The starting design is a 63-residue minibinder that lays two helices against a largely helical target, a TipAS antibiotic-recognition domain-containing protein from an unclassified Caudoviricetes virus. All structures and binding outcomes here are computational estimates, and none has been measured.

Target: MIDKLSHVDADLYGDPDKKAQAAMEAAQRDFNEMVHAALSGSKDRGADLRAYLEGYLKQPIWNPTEPQEIMPYREGARSFVRHLLEAYEQGGAPDVK

Starting design: MDLYIRGIAELLKNFLKKLRKLFGDSRDDIVKKIIRQFLKQQGFDEEVLEEMLEFIEEEEKKQ

Predicted complex (target, then binder):
């Protein structure tokens, strides 16, 4: 029993929530590929760059010798680094969905 | 610019410096696209992106 797959209305156009999610997933895939390309390099230079970024994640969010205002400052940097490294991993793997 | 955004901007400044040392300026365009898309994902609009880029450029000139 084959349902009627209608090309005239089967696109994502008729479902705004589904269309928005498909656009977001495509944008995420493009981001991952861009990050993977930007953090890749010949030989060890890409690995050095990624290790540099990983250093931000190993830093404590705050030390007793520092003012508490450093915490949101470091959280911003850590959030971006986390996104970059996660995107790098996903952009280099076969697309799993 | 609040401290969360300043943390991102400082990271980006240092990241661009490291990137240029490793690869020259060949990746500047792709990195700016990455920054734009990240800020968009966080809910920031284009004006925040431009303010952050101007902040980074101003800080580099004060070197």

The binder's first helix runs from target E69 and P72, past F80, to L49 and R45. Its second lies along target A38, M34, F31 and H83. Each mutant is compared with the template, the best design so far, which stays unchanged unless a mutant improves on it. Residues belong to the binder unless marked as the target's.

Problem: What do I8T and E10M, both in the first helix, do to the starting design?

Solution: They bring a large predicted loss. In the template, I8 packs against target G76 and F80, and E10 against target Y73. The mutant has no reliable pose. Smaller, polar threonine may cover that greasy patch poorly, but either replacement could be responsible.

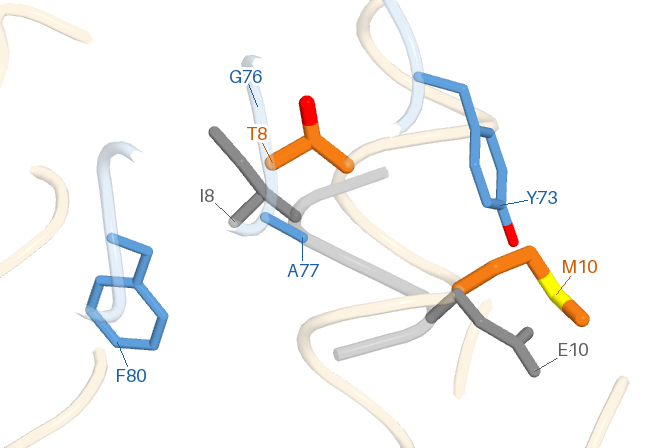
I8T and E10M laid onto the template's pose near target Y73, G76 and F80, with old side chains gray, new ones orange and target residues blue. These views use one predicted model apiece and draw its polar contacts as dashes; the text follows the consensus of the predictions, so the two can differ.

Problem: How does a mutant with Y4I and F38Y fare?

Solution: The pair is predicted to be harmless. I4 touches target P72, giving up tyrosine's hydrogen bond to target S79 and packing on E75 and G76. Y38 keeps target F80 and H83, trading S79 for F31. That hydrogen bond appears dispensable.

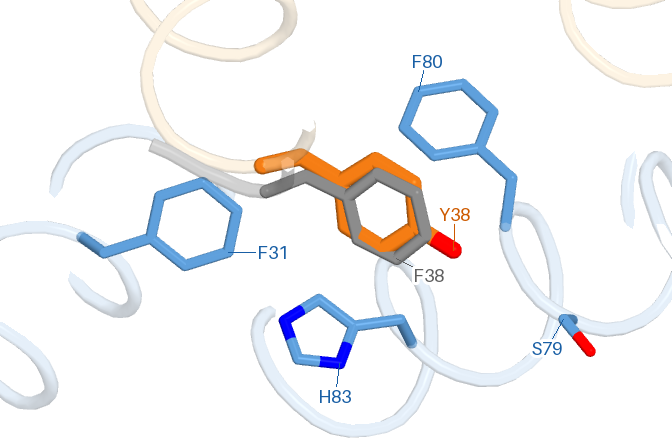
F38Y beside target F31, S79, F80 and H83.

Problem: What about F15A with F38K?

Solution: By the model, this mutant is far less likely to bind, and its placement is uncertain. F15 had packed against target L39, L49 and L53, and F38 against target S79, F80 and H83. Alanine may leave a hollow, while lysine brings charge to a largely nonpolar surface.

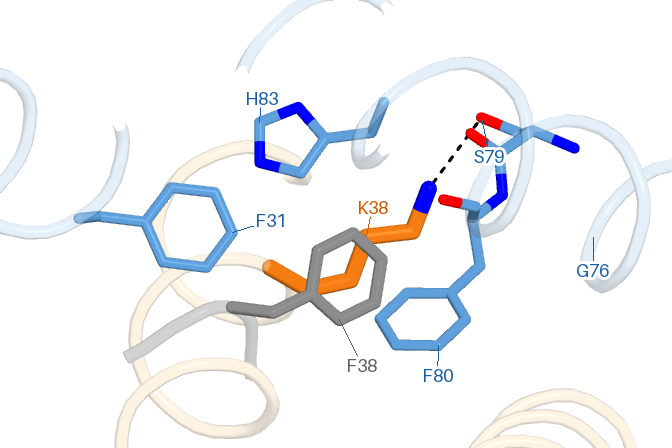
F38K with target S79, F80 and H83.

Problem: Do E10A and Q41I change anything?

Solution: The prediction hardly moves. A10 only grazes target Y73. I41 exchanges a hydrogen bond to target Q28 for packing on F31, while Q42 gains a hydrogen bond to target H83. The new contacts may offset the old.

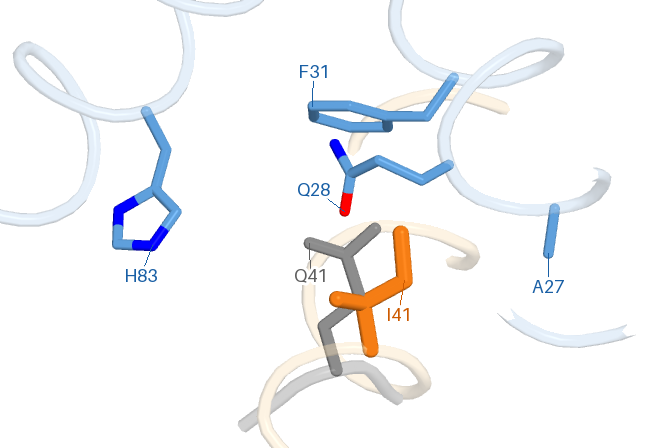
Q41I near target Q28, F31 and H83.

Problem: What follows from E10Q and F15Y?

Solution: A predicted loss follows, with no dependable pose. Position 10 has just tolerated alanine beside target Y73, so suspicion falls on Y15, whose hydroxyl could be hard to satisfy among the target's leucines.

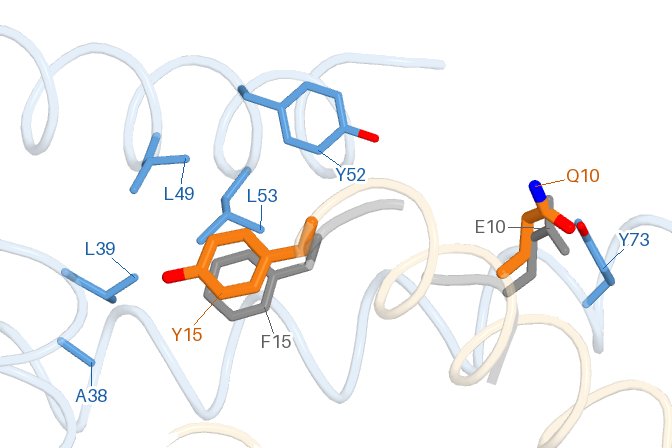
F15Y and E10Q with target L39, L49, L53 and Y73.

Problem: How do L11N and K33Y affect binding?

Solution: They are predicted to be very harmful, and the model cannot settle on a pose. L11 had nestled among target Y56, A77, F80 and V81, whereas K33 touched only target M34. Burying asparagine's polar amide is the likelier cause, though neither replacement is tested alone.

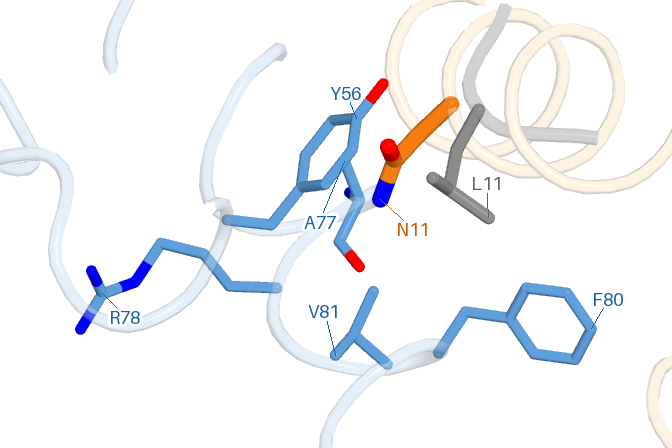
L11N laid onto the template's pose among target Y56, A77, F80 and V81.

Problem: What happens with Y4F and I34Y?

Solution: Predicted binding stays about level. F4 retains target E75 and G76 but lacks the hydroxyl that bonded to S79. Y34 keeps target F31 and reaches H83, leaving M34, V35 and F80. The interface seems able to accommodate a ring here.

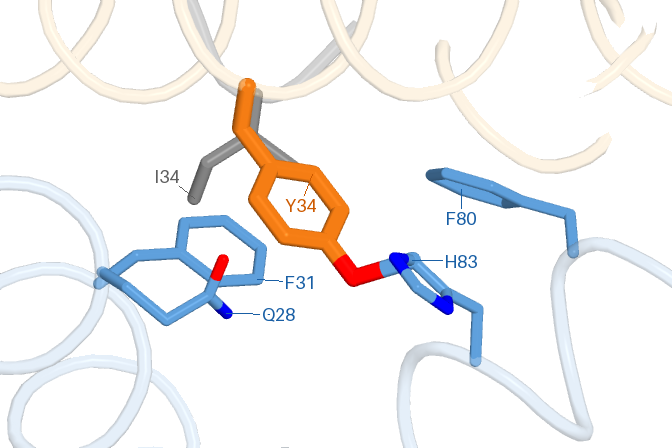
I34Y near target F31, F80 and H83, with the old binder laid onto the new pose.

Problem: Where do L19F and I30V leave the design?

Solution: It is about as likely to bind, by the model. F19 packs against target L49, which leucine only brushed, while the shorter V30 loses its packing on target M34. One change may balance the other.

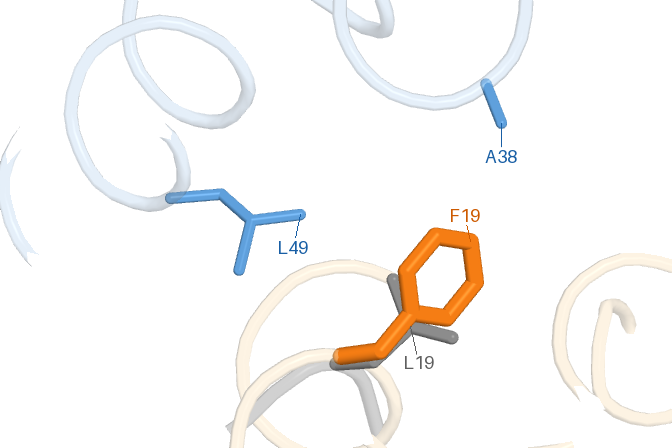
L19F beside target A38 and L49.

Problem: And Y4F combined with L19M?

Solution: This combination is predicted to be neutral. F4 again forgoes the hydrogen bond to target S79, and flexible M19 settles against target A38 and L49. Closer packing at 19 brings no evident net benefit.

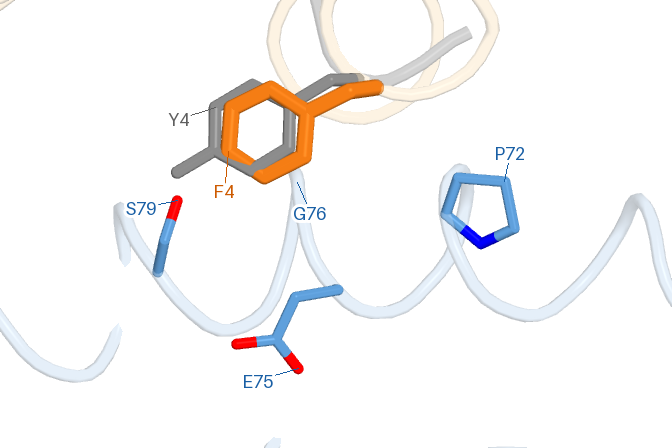
Y4F with target E75, G76 and S79.

Problem: What is the effect of I8D and R27T?

Solution: The predicted loss is large, leaving no trustworthy pose. Aspartate puts a charge where I8 covered target G76 and F80. Threonine is probably too short to reproduce R27's hydrogen bonds to the backbone of target A37, A38 and S40. Either could be costly.

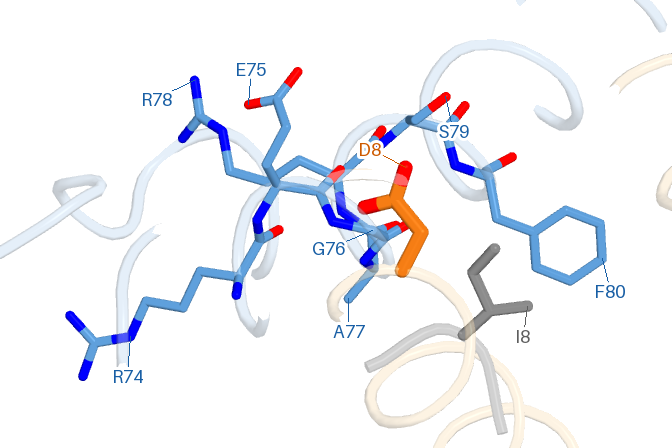
I8D laid onto the template's pose near target G76, A77 and F80.

Problem: How do Q37M and Q41L, a turn apart on the second helix, perform?

Solution: They are harmless in the prediction. M37 extends glutamine's contact with target F31 to A27, D30 and M34. L41 trades the hydrogen bond to target Q28 for packing on F31. This edge apparently accepts polar and nonpolar side chains alike.

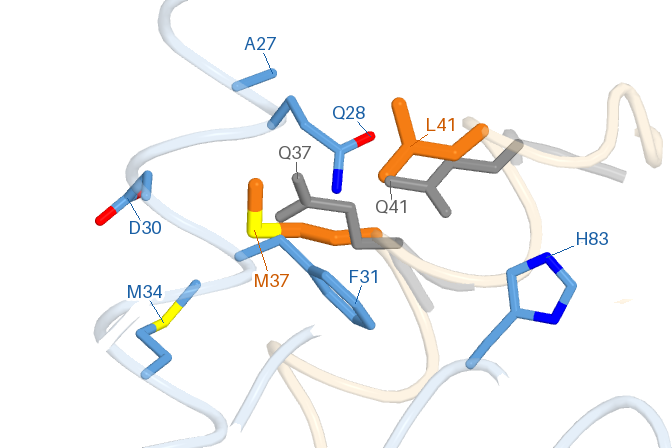
Q37M and Q41L along target A27, Q28, D30, F31 and M34.

Problem: What if F15Y is paired with Q41I?

Solution: The mutant is less likely to bind, by the model. Y15 still meets target L39, L49 and L53, while I41 loses the hydrogen bond to target Q28. Since Q41I was tolerated earlier and both F15Y mutants suffer, the hydroxyl is the probable culprit.

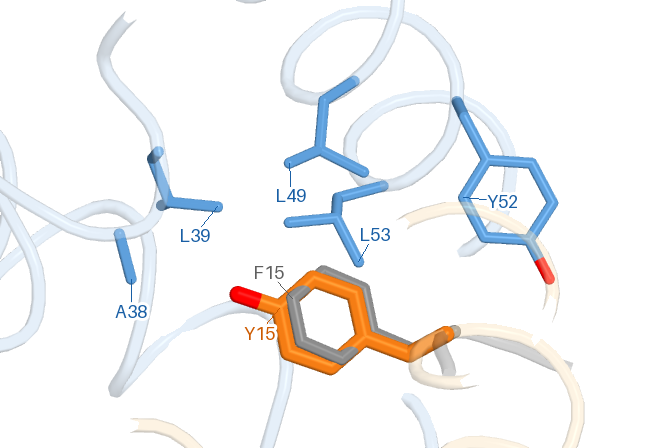
F15Y among target L39, L49 and L53.

Problem: What comes of F23D with I34L?

Solution: There is little predicted change. D23 abandons the ring's contacts with target G41 and R45, and L34 keeps only target F31 from isoleucine's four partners. The contacts do not explain why this costs so little.

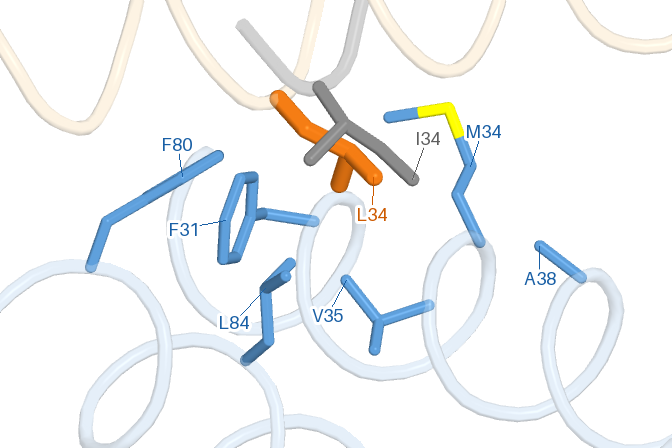
I34L near target F31, M34, V35 and F80.

Problem: How does the design respond to F15L and I35A?

Solution: It shows a large predicted gain, and this mutant becomes the template. L15 only lightly touches target L49, L53 and L84, and position 35 just grazes target F80 both before and after. Elsewhere, N14 gains a hydrogen bond to target Y56, and L19 packs against target L49. Smaller side chains may let the helices seat better, but the credit cannot be divided between them.

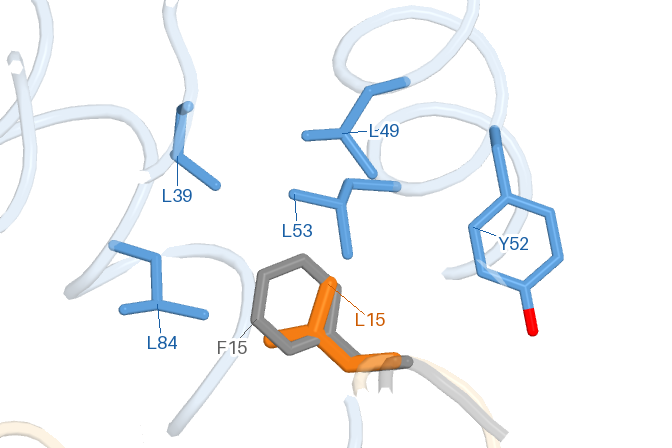
F15L with target L39, L49, L53 and L84.

Problem: On this new template, what do L11E and Q37E do?

Solution: Together they are predicted to be severely harmful, and no convincing pose emerges. E11 would bury a charge among target Y56, A77, F80 and V81, echoing the asparagine mutant. E37, replacing a glutamine that lay against target F31, may contribute.

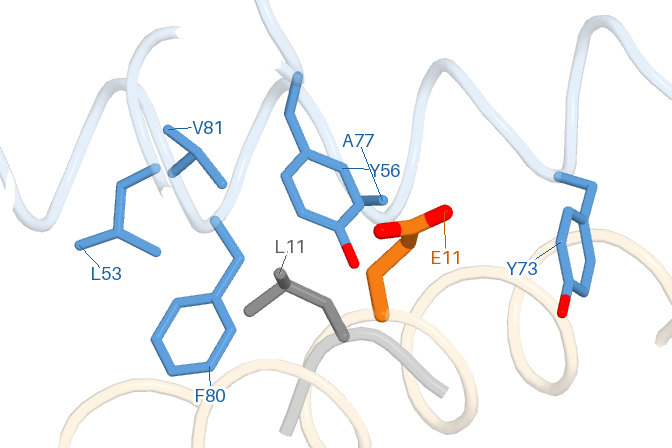
L11E laid onto the template's pose among target Y56, A77, F80 and V81.

Problem: What about K18R with F38L?

Solution: The model sees neither gain nor loss. R18 keeps target Y52 but leaves L49, and N14's hydrogen bond disappears. L38 holds target F80 and H83 and adds F31 and L84, suggesting that position 38 can do without an aromatic ring.

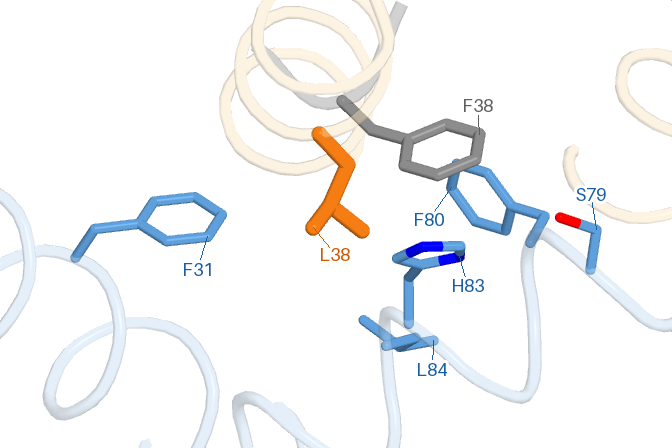
F38L with target F31, F80, H83 and L84.

Problem: How do the neighboring replacements E10D and L11A fare?

Solution: They are predicted to be helpful, and both enter the template. D10 adds a hydrogen bond to its packing on target Y73. A11 loses target V81 but retains Y56, A77 and F80, and L15 now packs against target F80 too. Alanine may allow a closer fit while keeping the site nonpolar, though the gain belongs to the pair.

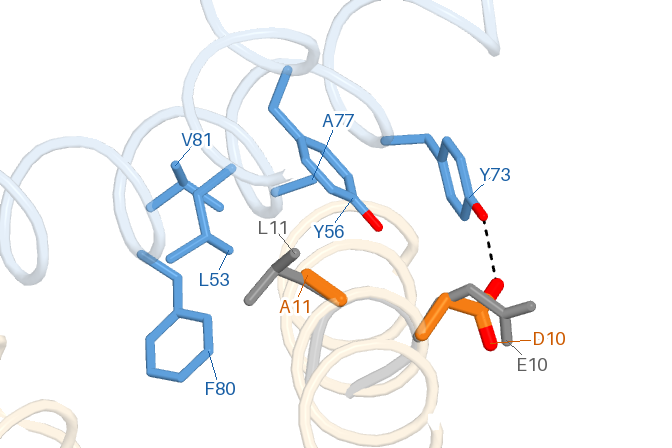
L11A and E10D with target Y56, Y73, A77 and F80.

Problem: What do K18Y and Q41M make of this template?

Solution: They leave predicted binding much as it is. Y18 contacts target L49 and Y52, as lysine did. M41 packs against target Q28 and F31, which glutamine now only skims. Lost packing at L15, L22 and K33 may cancel any benefit.

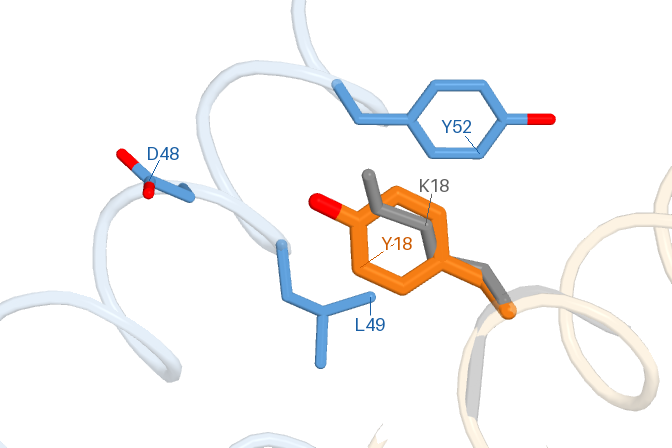
K18Y beside target D48, L49 and Y52.

Problem: And K18Y together with R27K?

Solution: Here the model predicts a loss. Y18 keeps the same partners and was tolerated before, which points toward R27K. Lysine bonds to the backbone of target A37 and A38, whereas arginine reached A38 and S40. Arginine's broader charged group may better bridge this helix end and loop. L22 and F23 also lose some packing.

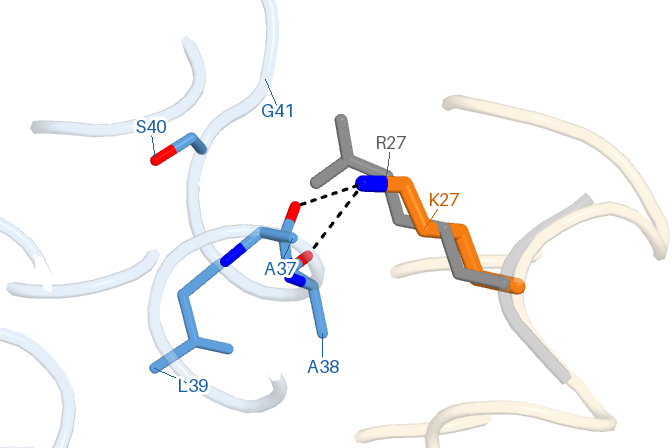
R27K near target A37, A38 and S40.

The best design overall carries E10D, L11A, F15L and I35A. By the model it is far more likely to bind than the starting design, and its interface is predicted with confidence.

Final design: MDLYIRGIADALKNLLKKLRKLFGDSRDDIVKKIARQFLKQQGFDEEVLEEMLEFIEEEEKKQ

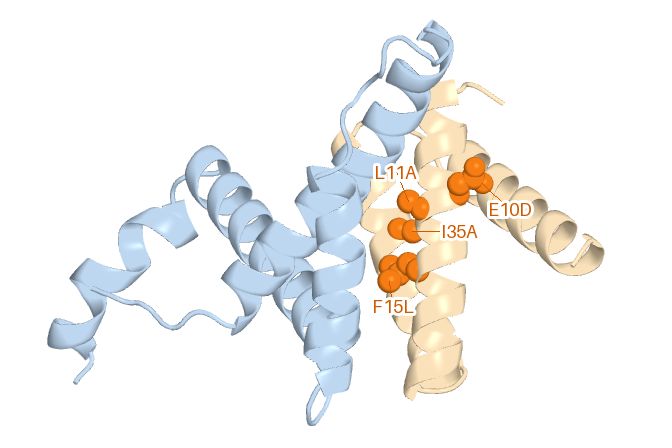
The final complex, with the target pale blue, the binder pale orange and side chains that differ from the start shown as orange spheres.

The predictions favor a nonpolar core around target F80 and L53, with modestly sized side chains: isoleucine at 8, alanine at 11, leucine at 12 and 15, and phenylalanine, leucine or tyrosine at 38. Alanine at 35 accompanies the largest predicted gain. Around the core, they favor D10 bonding to target Y73, N14 to target Y56, and R27 to the backbone of target A38 and S40. Positions 4, 18, 19, 23, 30, 34 and 41 tolerate change, and extra packing at 37 and 41 earns little.

The predictions disfavor polar or charged residues at 8 and 11, tyrosine at 15, alanine at 15 combined with lysine at 38, and shorter replacements for R27. Because every mutant carries two replacements, these preferences for individual positions remain inferences.